# Editing a minibinder against bacterial GTP cyclohydrolase 1

The target was a bacterial GTP cyclohydrolase 1, the enzyme that begins folate synthesis.

Target sequence: MTIADRNSFNSSSTPKSSGTIEILPTTAKVSPADMADAVRTIILGVAEDPNREGLLKTPDRVAKAMQFLTSGYQQSLEELINGAVFDEGHNEMVLVRDIDLFSLCEHHMLPFVGRAHIAYLPNQKVVGLSKLARIVEMYARRLQVQERLTRQIADAIQTVLEPQGVAVVIEATHMCMSMRGVQKPGAWTVTSAMVGAFQEDPKTREEFLSLIRHKPAFW

Starting binder: KKYFVFMKVDDDYAYITVKDDDGNRYDFEVPNDNGFMYGFVVKDEDGDYYLMLIDKDDNEYLYKL

In silico complex, binder last:
Amino acid sequence: MTIADRNSFNSSSTPKSSGTIEILPTTAKVSPADMADAVRTIILGVAEDPNREGLLKTPDRVAKAMQFLTSGYQQSLEELINGAVFDEGHNEMVLVRDIDLFSLCEHHMLPFVGRAHIAYLPNQKVVGLSKLARIVEMYARRLQVQERLTRQIADAIQTVLEPQGVAVVIEATHMCMSMRGVQKPGAWTVTSAMVGAFQEDPKTREEFLSLIRHKPAFW
Amino acid sequence: KKYFVFMKVDDDYAYITVKDDDGNRYDFEVPNDNGFMYGFVVKDEDGDYYLMLIDKDDNEYLYKL
Repeated sequence: MTIADRNSFNSSSTPKSSGTIEILPTTAKVSPADMADAVRTIILGVAEDPNREGLLKTPDRVAKAMQFLTSGYQQSLEELINGAVFDEGHNEMVLVRDIDLFSLCEHHMLPFVGRAHIAYLPNQKVVGLSKLARIVEMYARRLQVQERLTRQIADAIQTVLEPQGVAVVIEATHMCMSMRGVQKPGAWTVTSAMVGAFQEDPKTREEFLSLIRHKPAFW
Repeated sequence: KKYFVFMKVDDDYAYITVKDDDGNRYDFEVPNDNGFMYGFVVKDEDGDYYLMLIDKDDNEYLYKL
């Protein structure tokens, strides 16, 4: 018996409700009440009283917050795009900057917070600008590392649009550093990927950089 | 070839890791006197790859990979 069977199901969709039944190996399901009980255990573990008035509703609130902050596991790229890919006759760079980013670091389940800047140079296919922000949100609402988040966004855009190039920049601060007293003043973390035209063509790259340039909002 | 740049910056240093899709890793530690904001991998016309750092004043600094 392998540990993979216990953890191979995370946020996948529920089984079909019709007369078609497929028997698959599954992981044990965890109810919202089970999540809340785990939070009660954590509260006891930090030497607090989960029955005091200020903490009475905390287990349920944390369980709900965790489900929301990890709701990206329940989404798929195909459903998010919903066939809304269009042929545009223009090869102008598409850019969305300052996309708000809120994610949980998988190491401690503490947040990292920042912004994403995304650009692609279309081959033919484009999507609405709001879809780019939603791609960021889908991958950010998971237990993450910033490097993986950056890669997943770049790969998603490449898969959906097959563009001439993709650029992704994420700027963030990590609460696990700040809250543990180890963050140096002015600290922030930047991850990036430049693929295709952004890596190879200085004019395309400079256009991107000139549009995202701003002073960091975080220290 | 795809590269991913991780840069952690504080008032004293920029700590940069560059990884490619073949598993190679390059690490840099550079004094942050200039206020580095971004790092990217770029390719020149001869096909060579560089880490390009950009500071707060838009100056570019190149380090061959």

The structures and binding effects described here were inferred by computation, not observed in experiments.

The starting design was a 65-residue minibinder built from β-strands. Its first strand paired with the target, the backbones of binder Val5, Met7 and Val9 hydrogen-bonding to target Ser192, Val190 and Trp188. Its fourth strand laid Tyr38, Phe40 and Val42 across the target's sheet and the helix carrying Arg205, Leu209 and Ile212. Around the rim, binder Lys2, Asp12 and Asp58 formed salt bridges with target Asp155, Lys184 and Arg213, respectively.

Each candidate was made from, and compared with, the best design up to that point, called the parent.

## 1. Candidate V42S

Binder Val42, on the fourth strand, rested against target Arg205 and was changed to serine. The edit was predicted to diminish binding sharply, and the starting design remained the parent. The candidate could not be placed reliably on the target. Arginine has a long hydrocarbon stem, which valine probably covered in a way that a small, polar serine could not. Serine also favors β-strands less.

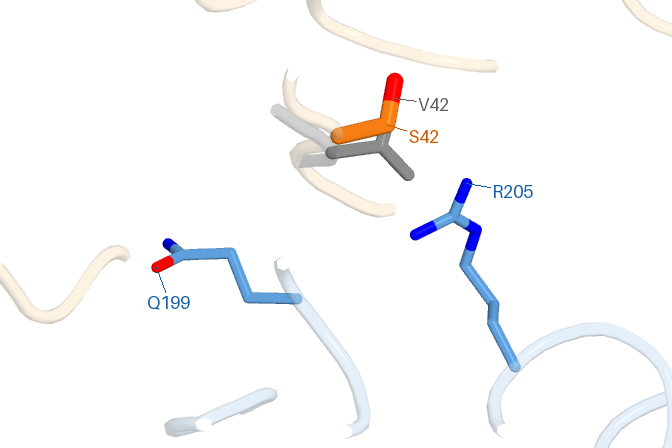
V42S near target Gln199 and Arg205, with the old side chain in gray, the new one in orange and target residues in blue. Throughout, dashed lines are the polar contacts of just the one model drawn; the text goes by what most predictions agree on, which may be fewer bonds.

## 2. Candidate I54V

This edit trimmed one carbon from binder Ile54, which leaned on target Leu209 from the fifth strand. Predicted binding was essentially unchanged, so the parent stayed. Valine only grazed Leu209 and Arg213, while binder Tyr38 picked up contact with Arg213. The extra carbon apparently mattered little.

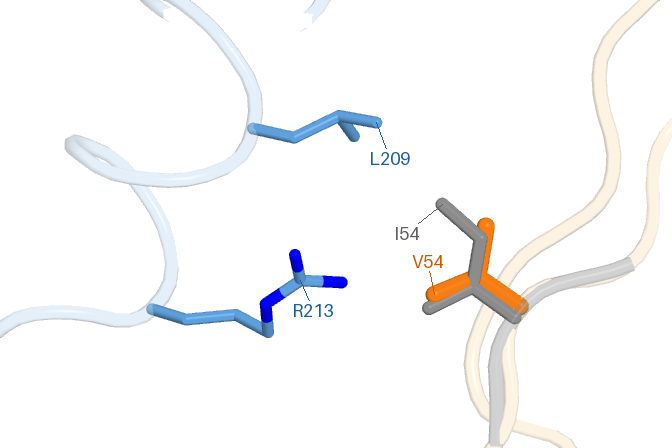
I54V with target Leu209 and Arg213.

## 3. Candidate F6L

Binder Phe6, in the first strand, lay against target Glu147, Thr189 and Thr191. Replacing it with leucine was predicted to boost binding, and this candidate became the parent. Leucine kept the contacts with Glu147 and Thr191 but not Thr189. Since the gain came without new partners, a smaller, more flexible side chain may simply have fitted this rather polar patch more comfortably than a rigid ring.

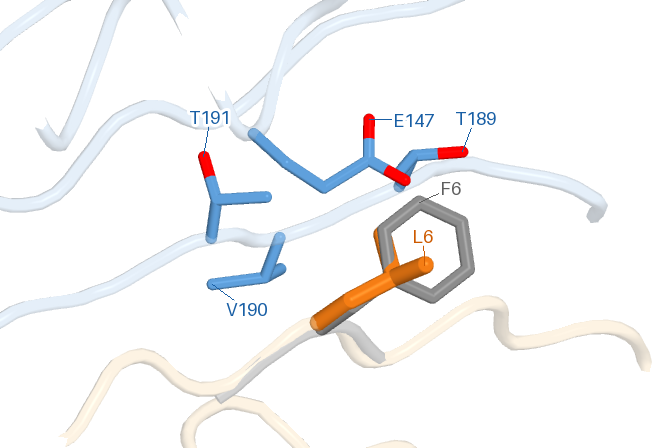
F6L beside target Glu147, Thr189, Val190 and Thr191.

## 4. Candidate D12R/Y38K

Two binder residues changed together. Asp12, in a loop, had formed a salt bridge with target Lys184. Tyr38 had lain against target Val169, Glu171 and Ile212, hydrogen-bonding to the glutamate. The pair was predicted to diminish binding greatly and was dropped.

No dependable binding pose emerged. Arginine would put like charges together at Lys184, and lysine would remove an aromatic ring from a partly hydrophobic site. Either could have been responsible, as neither was tested alone.

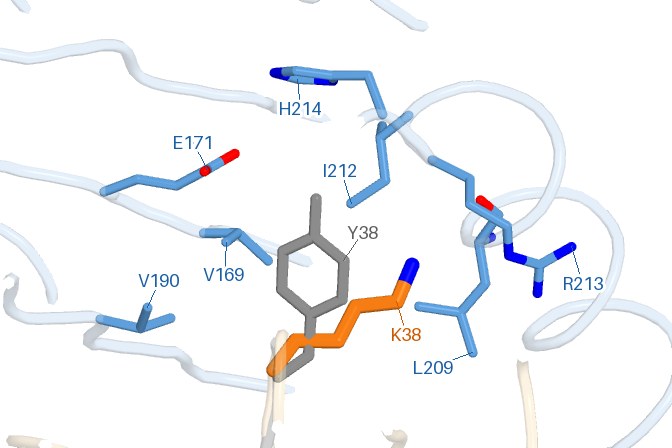
Y38K, with the variant laid onto the earlier design's pose, among target residues including Val169, Glu171, Leu209 and Ile212.

## 5. Candidate M37V

Binder Met37, on the fourth strand, only brushed target Val190. With valine in its place, predicted binding held about level and the parent was retained. Valine made the same glancing contact, suggesting that methionine's length contributed little.

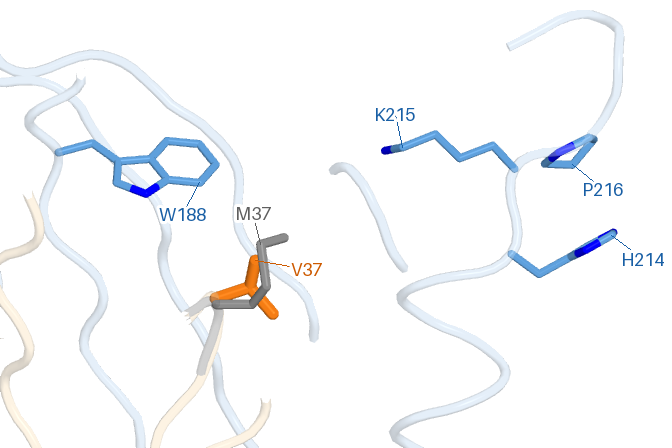
M37V with target Trp188, His214, Lys215 and Pro216.

## 6. Candidate G39Y

Binder Gly39, also on the fourth strand, made a backbone hydrogen bond to target Ser192. Tyrosine here was predicted to diminish binding severely, and the edit went no further. The modelling failed to settle on a convincing complex. With the backbone so close to the target strand, there was probably no room for a large aromatic side chain.

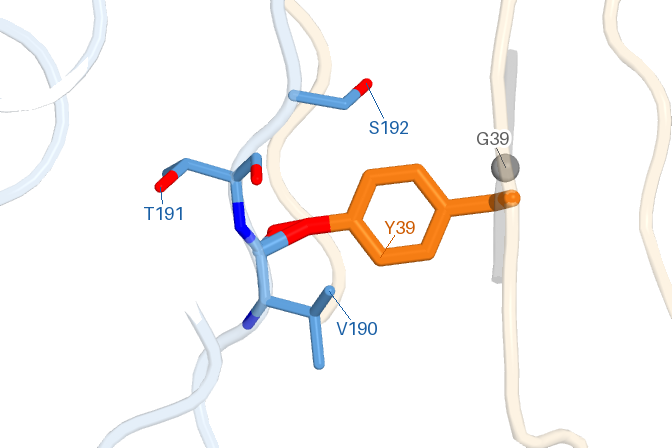
G39Y next to target Val190, Thr191 and Ser192.

## 7. Candidate K43Q

In the parent, Lys43 formed a backbone hydrogen bond with target Gln199 and a salt bridge with Glu200. Glutamine left predicted binding much as it was and was not adopted. It preserved the backbone bond and lay against both target residues, while binder Asp10 gained a salt bridge to target Lys184. The charge pair with Glu200 seemed dispensable, or its loss was offset.

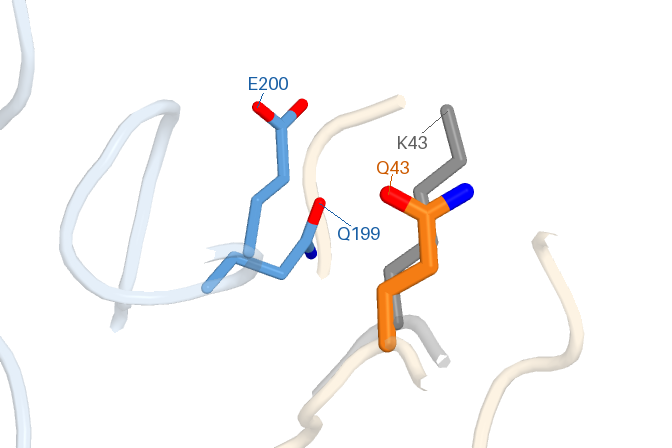
K43Q with target Gln199 and Glu200.

## 8. Candidate K8E

This edit reversed the charge of binder Lys8, a first-strand residue that skimmed target Trp188 and Thr189. No appreciable change in binding was predicted, and lysine stayed. Glutamate touched the same residues just as lightly, and binder Asp10 again paired with target Lys184. The position appeared indifferent to the sign of its charge.

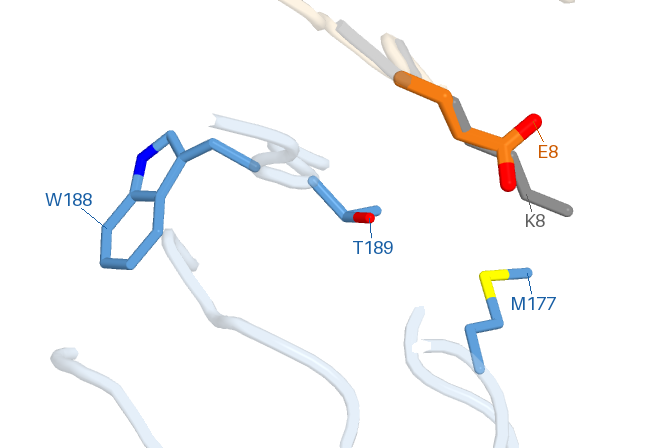
K8E near target Met177, Trp188 and Thr189.

## 9. Candidate K1L

At the binder's N-terminus, Lys1 made a backbone hydrogen bond to target Gln199. The change to leucine was predicted to diminish binding, so the parent stood.

Leucine settled against target Arg151, Ala193 and Val195. Binder Phe4 left Ala193 for Glu147, Thr150 and Thr191, and binder Lys2 lost its salt bridge with target Asp155. The hydrophobic residue seems to have claimed a patch at its neighbors' expense, a reminder that added contacts need not add up to a better interface.

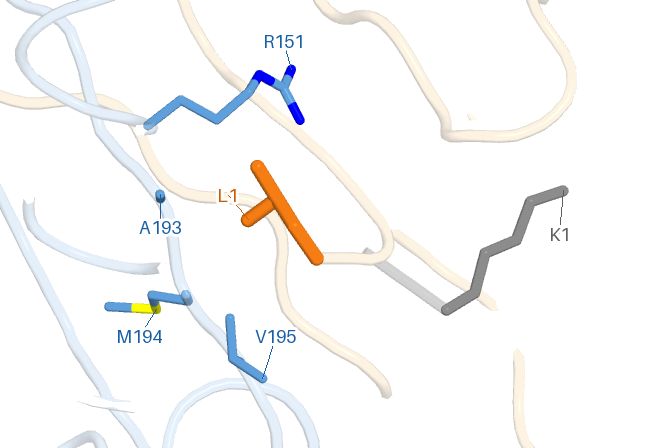
K1L, with the old binder laid onto the new pose, beside target Arg151, Ala193, Met194 and Val195.

## 10. Candidate M37I

Binder Met37, with its faint touch on target Val190, was next changed to isoleucine. The prediction for binding hardly moved, and methionine was kept. Isoleucine grazed Val190 and Arg213, and binder Tyr15 gained a hydrogen bond to target Lys184. As with valine, a branched side chain seemed to be tolerated here without offering an advantage.

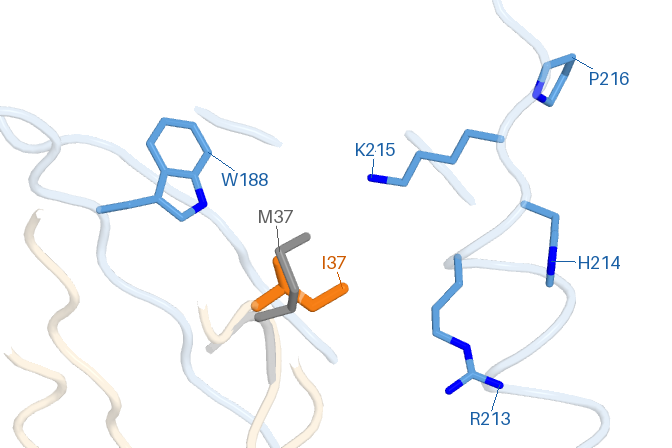
M37I with target residues including Trp188, Arg213 and His214.

## 11. Candidate D11I

Binder Asp11 sat in the loop after the first strand, just within reach of target Pro185 and Gly186. Isoleucine was predicted neither to boost nor to diminish binding noticeably, leaving the parent in place. A backbone hydrogen bond to Pro185 appeared, but the new side chain found no steady partner, which may explain why it brought no benefit.

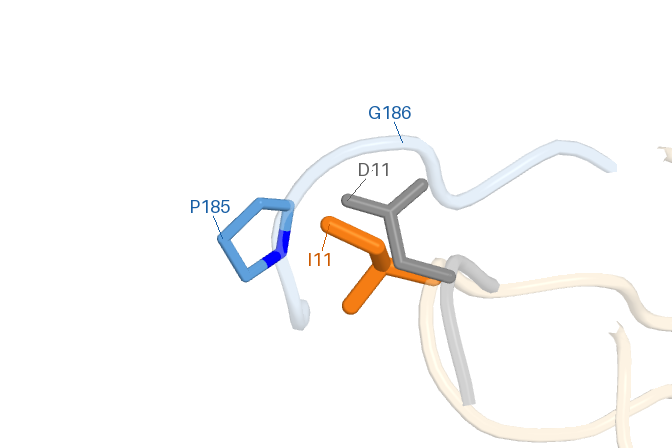
D11I near target Pro185 and Gly186.

## 12. Candidate K1D

Binder Lys1, whose backbone bonded to target Gln199, was this time replaced by aspartate. The edit was predicted to boost binding and joined F6L in the new parent.

Aspartate made only fleeting contact with Gln199, so direct contacts did not explain the gain. It may have improved the charge balance next to binder Lys2 while staying out of the patch that leucine had entered.

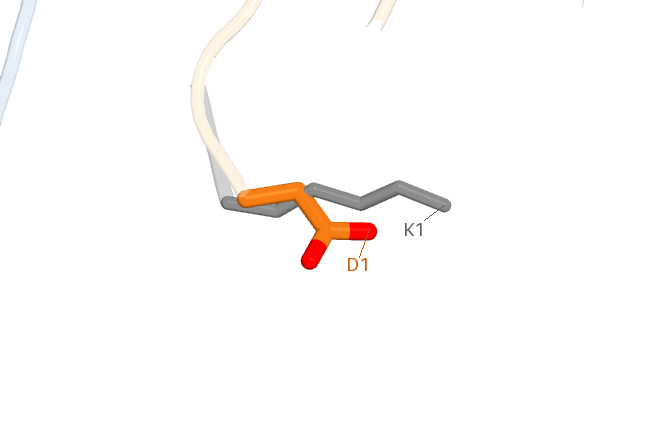
K1D, with the old binder laid onto the new pose and no target residue close enough to be drawn.

## 13. Candidate N24F

Binder Asn24, on the third strand, had no persistent contact with the target. Phenylalanine there was predicted to diminish binding and was discarded. It made no lasting contact either, so the interface offered no explanation. An exposed hydrophobic ring may have been unfavorable for the binder itself.

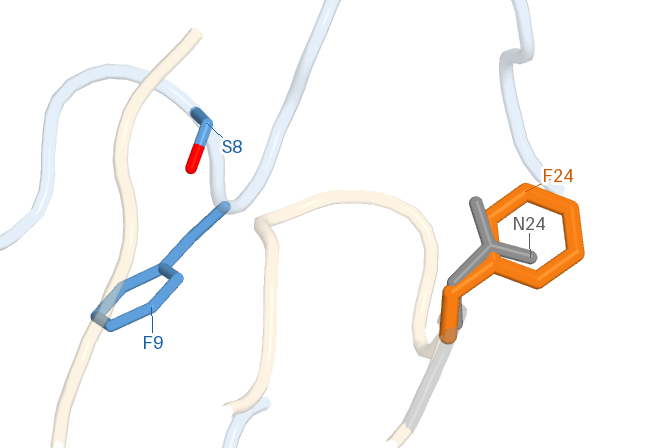
N24F with target Ser8 and Phe9.

## 14. Candidate F4T/G39P

These edits fell on the first and fourth strands. Binder Phe4 had rested on target Arg151 and Ala193, and binder Gly39 had its backbone bond to target Ser192. Together the edits were predicted to boost binding, and both were carried forward.

Threonine lay against target Glu147 and hydrogen-bonded to Arg151, which also gained a bond to the backbone of binder Tyr3. Proline kept the Ser192 bond and added contact with target Val190. A small polar residue plausibly suited the charged helix face, and proline's compact ring could fit where tyrosine apparently had not. How the credit divided between them was not resolved.

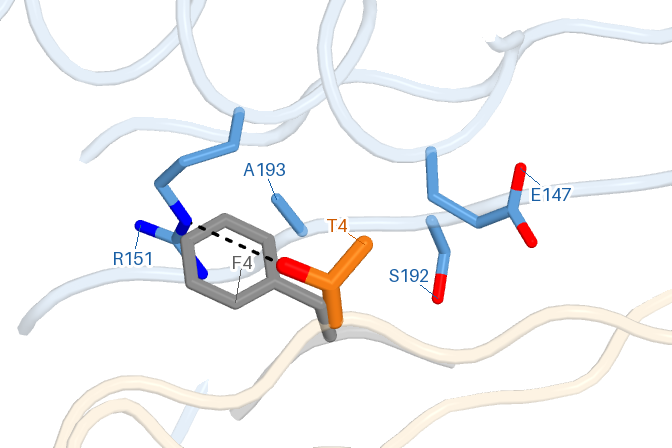
F4T with target Glu147, Arg151, Ser192 and Ala193.

## 15. Candidate D58Q

Binder Asp58, on the sixth strand, lay against target Arg213 and formed a salt bridge with it. Predicted binding was about the same with glutamine, and the parent kept its aspartate. Glutamine maintained the contact without the charge pair, suggesting that this rim salt bridge contributed little.

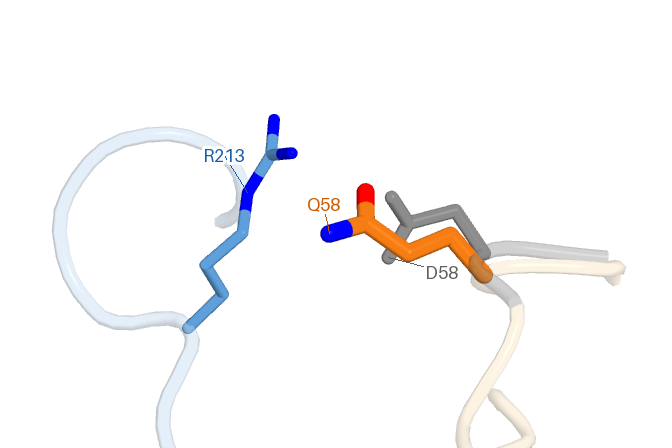
D58Q beside target Arg213.

## 16. Candidate V5A

Binder Val5 paired through its backbone with target Ser192. Shortening it to alanine was predicted to boost binding, and the edit was kept.

The Ser192 bond survived while contacts shifted elsewhere. Binder Tyr38 reached target Leu209, and binder Phe40 reached target Arg205. Binder Asp11 took over from Asp10 in the salt bridge with target Lys184, and the backbone bond between binder Val9 and target Trp188 was lost. The smaller side chain may have let the binder settle closer to the target helix, at some cost to the far end of the strand pairing.

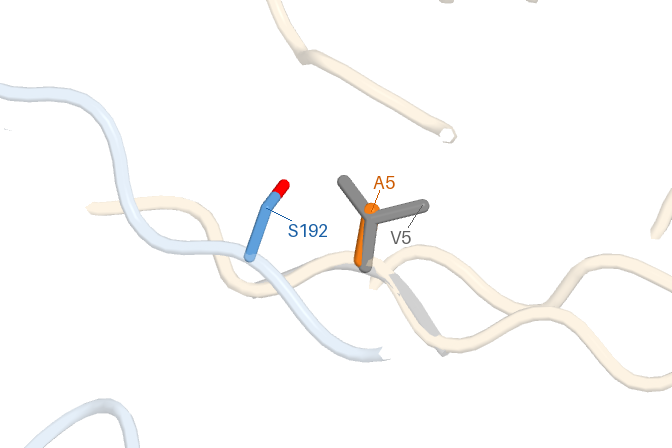
V5A with target Ser192.

## What the predictions favor for this target

The best design carried K1D/F4T/V5A/F6L/G39P. It was predicted to bind far better than the starting design, with a confidently modelled interface.

Final binder: DKYTALMKVDDDYAYITVKDDDGNRYDFEVPNDNGFMYPFVVKDEDGDYYLMLIDKDDNEYLYKL

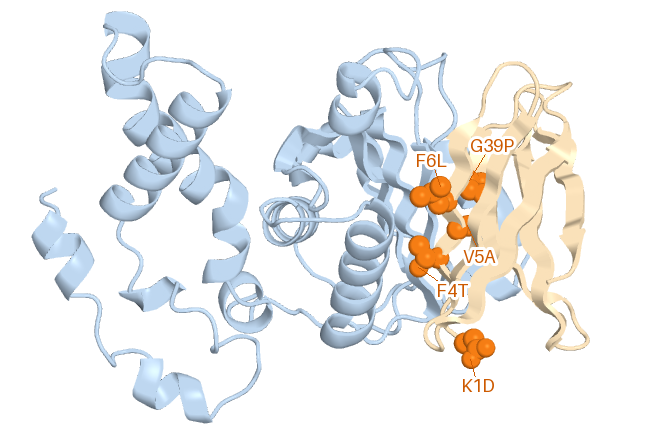
The whole final complex, with the target in pale blue, the binder in pale orange and the side chains that differ from the start as orange spheres.

The predictions favored a binder that pairs with the target strand at Val190 and Ser192, through the backbones of binder positions 5 and 7. Modest side chains suited this stretch: alanine at 5, leucine at 6 and, at 4, a threonine able to hydrogen-bond to target Arg151. That threonine was tested only together with proline at 39, a tight position where the compact ring was accommodated.

The other anchor was largely hydrophobic. Binder Tyr38 covered target Val169, Leu209 and Ile212, while binder Phe40 met target Met194 and joined Val42 against Arg205. The results argued for keeping a nonpolar side chain at 42 and, less directly, an aromatic at 38. At the edges, aspartate was preferred at position 1, while positions 8, 11, 37, 43, 54 and 58 tolerated the substitutions tried.

The changes to avoid, on these predictions, were serine at 42, a bulky ring at 39, hydrophobic replacements at 1 or 24, and positive charges introduced together at 12 and 38.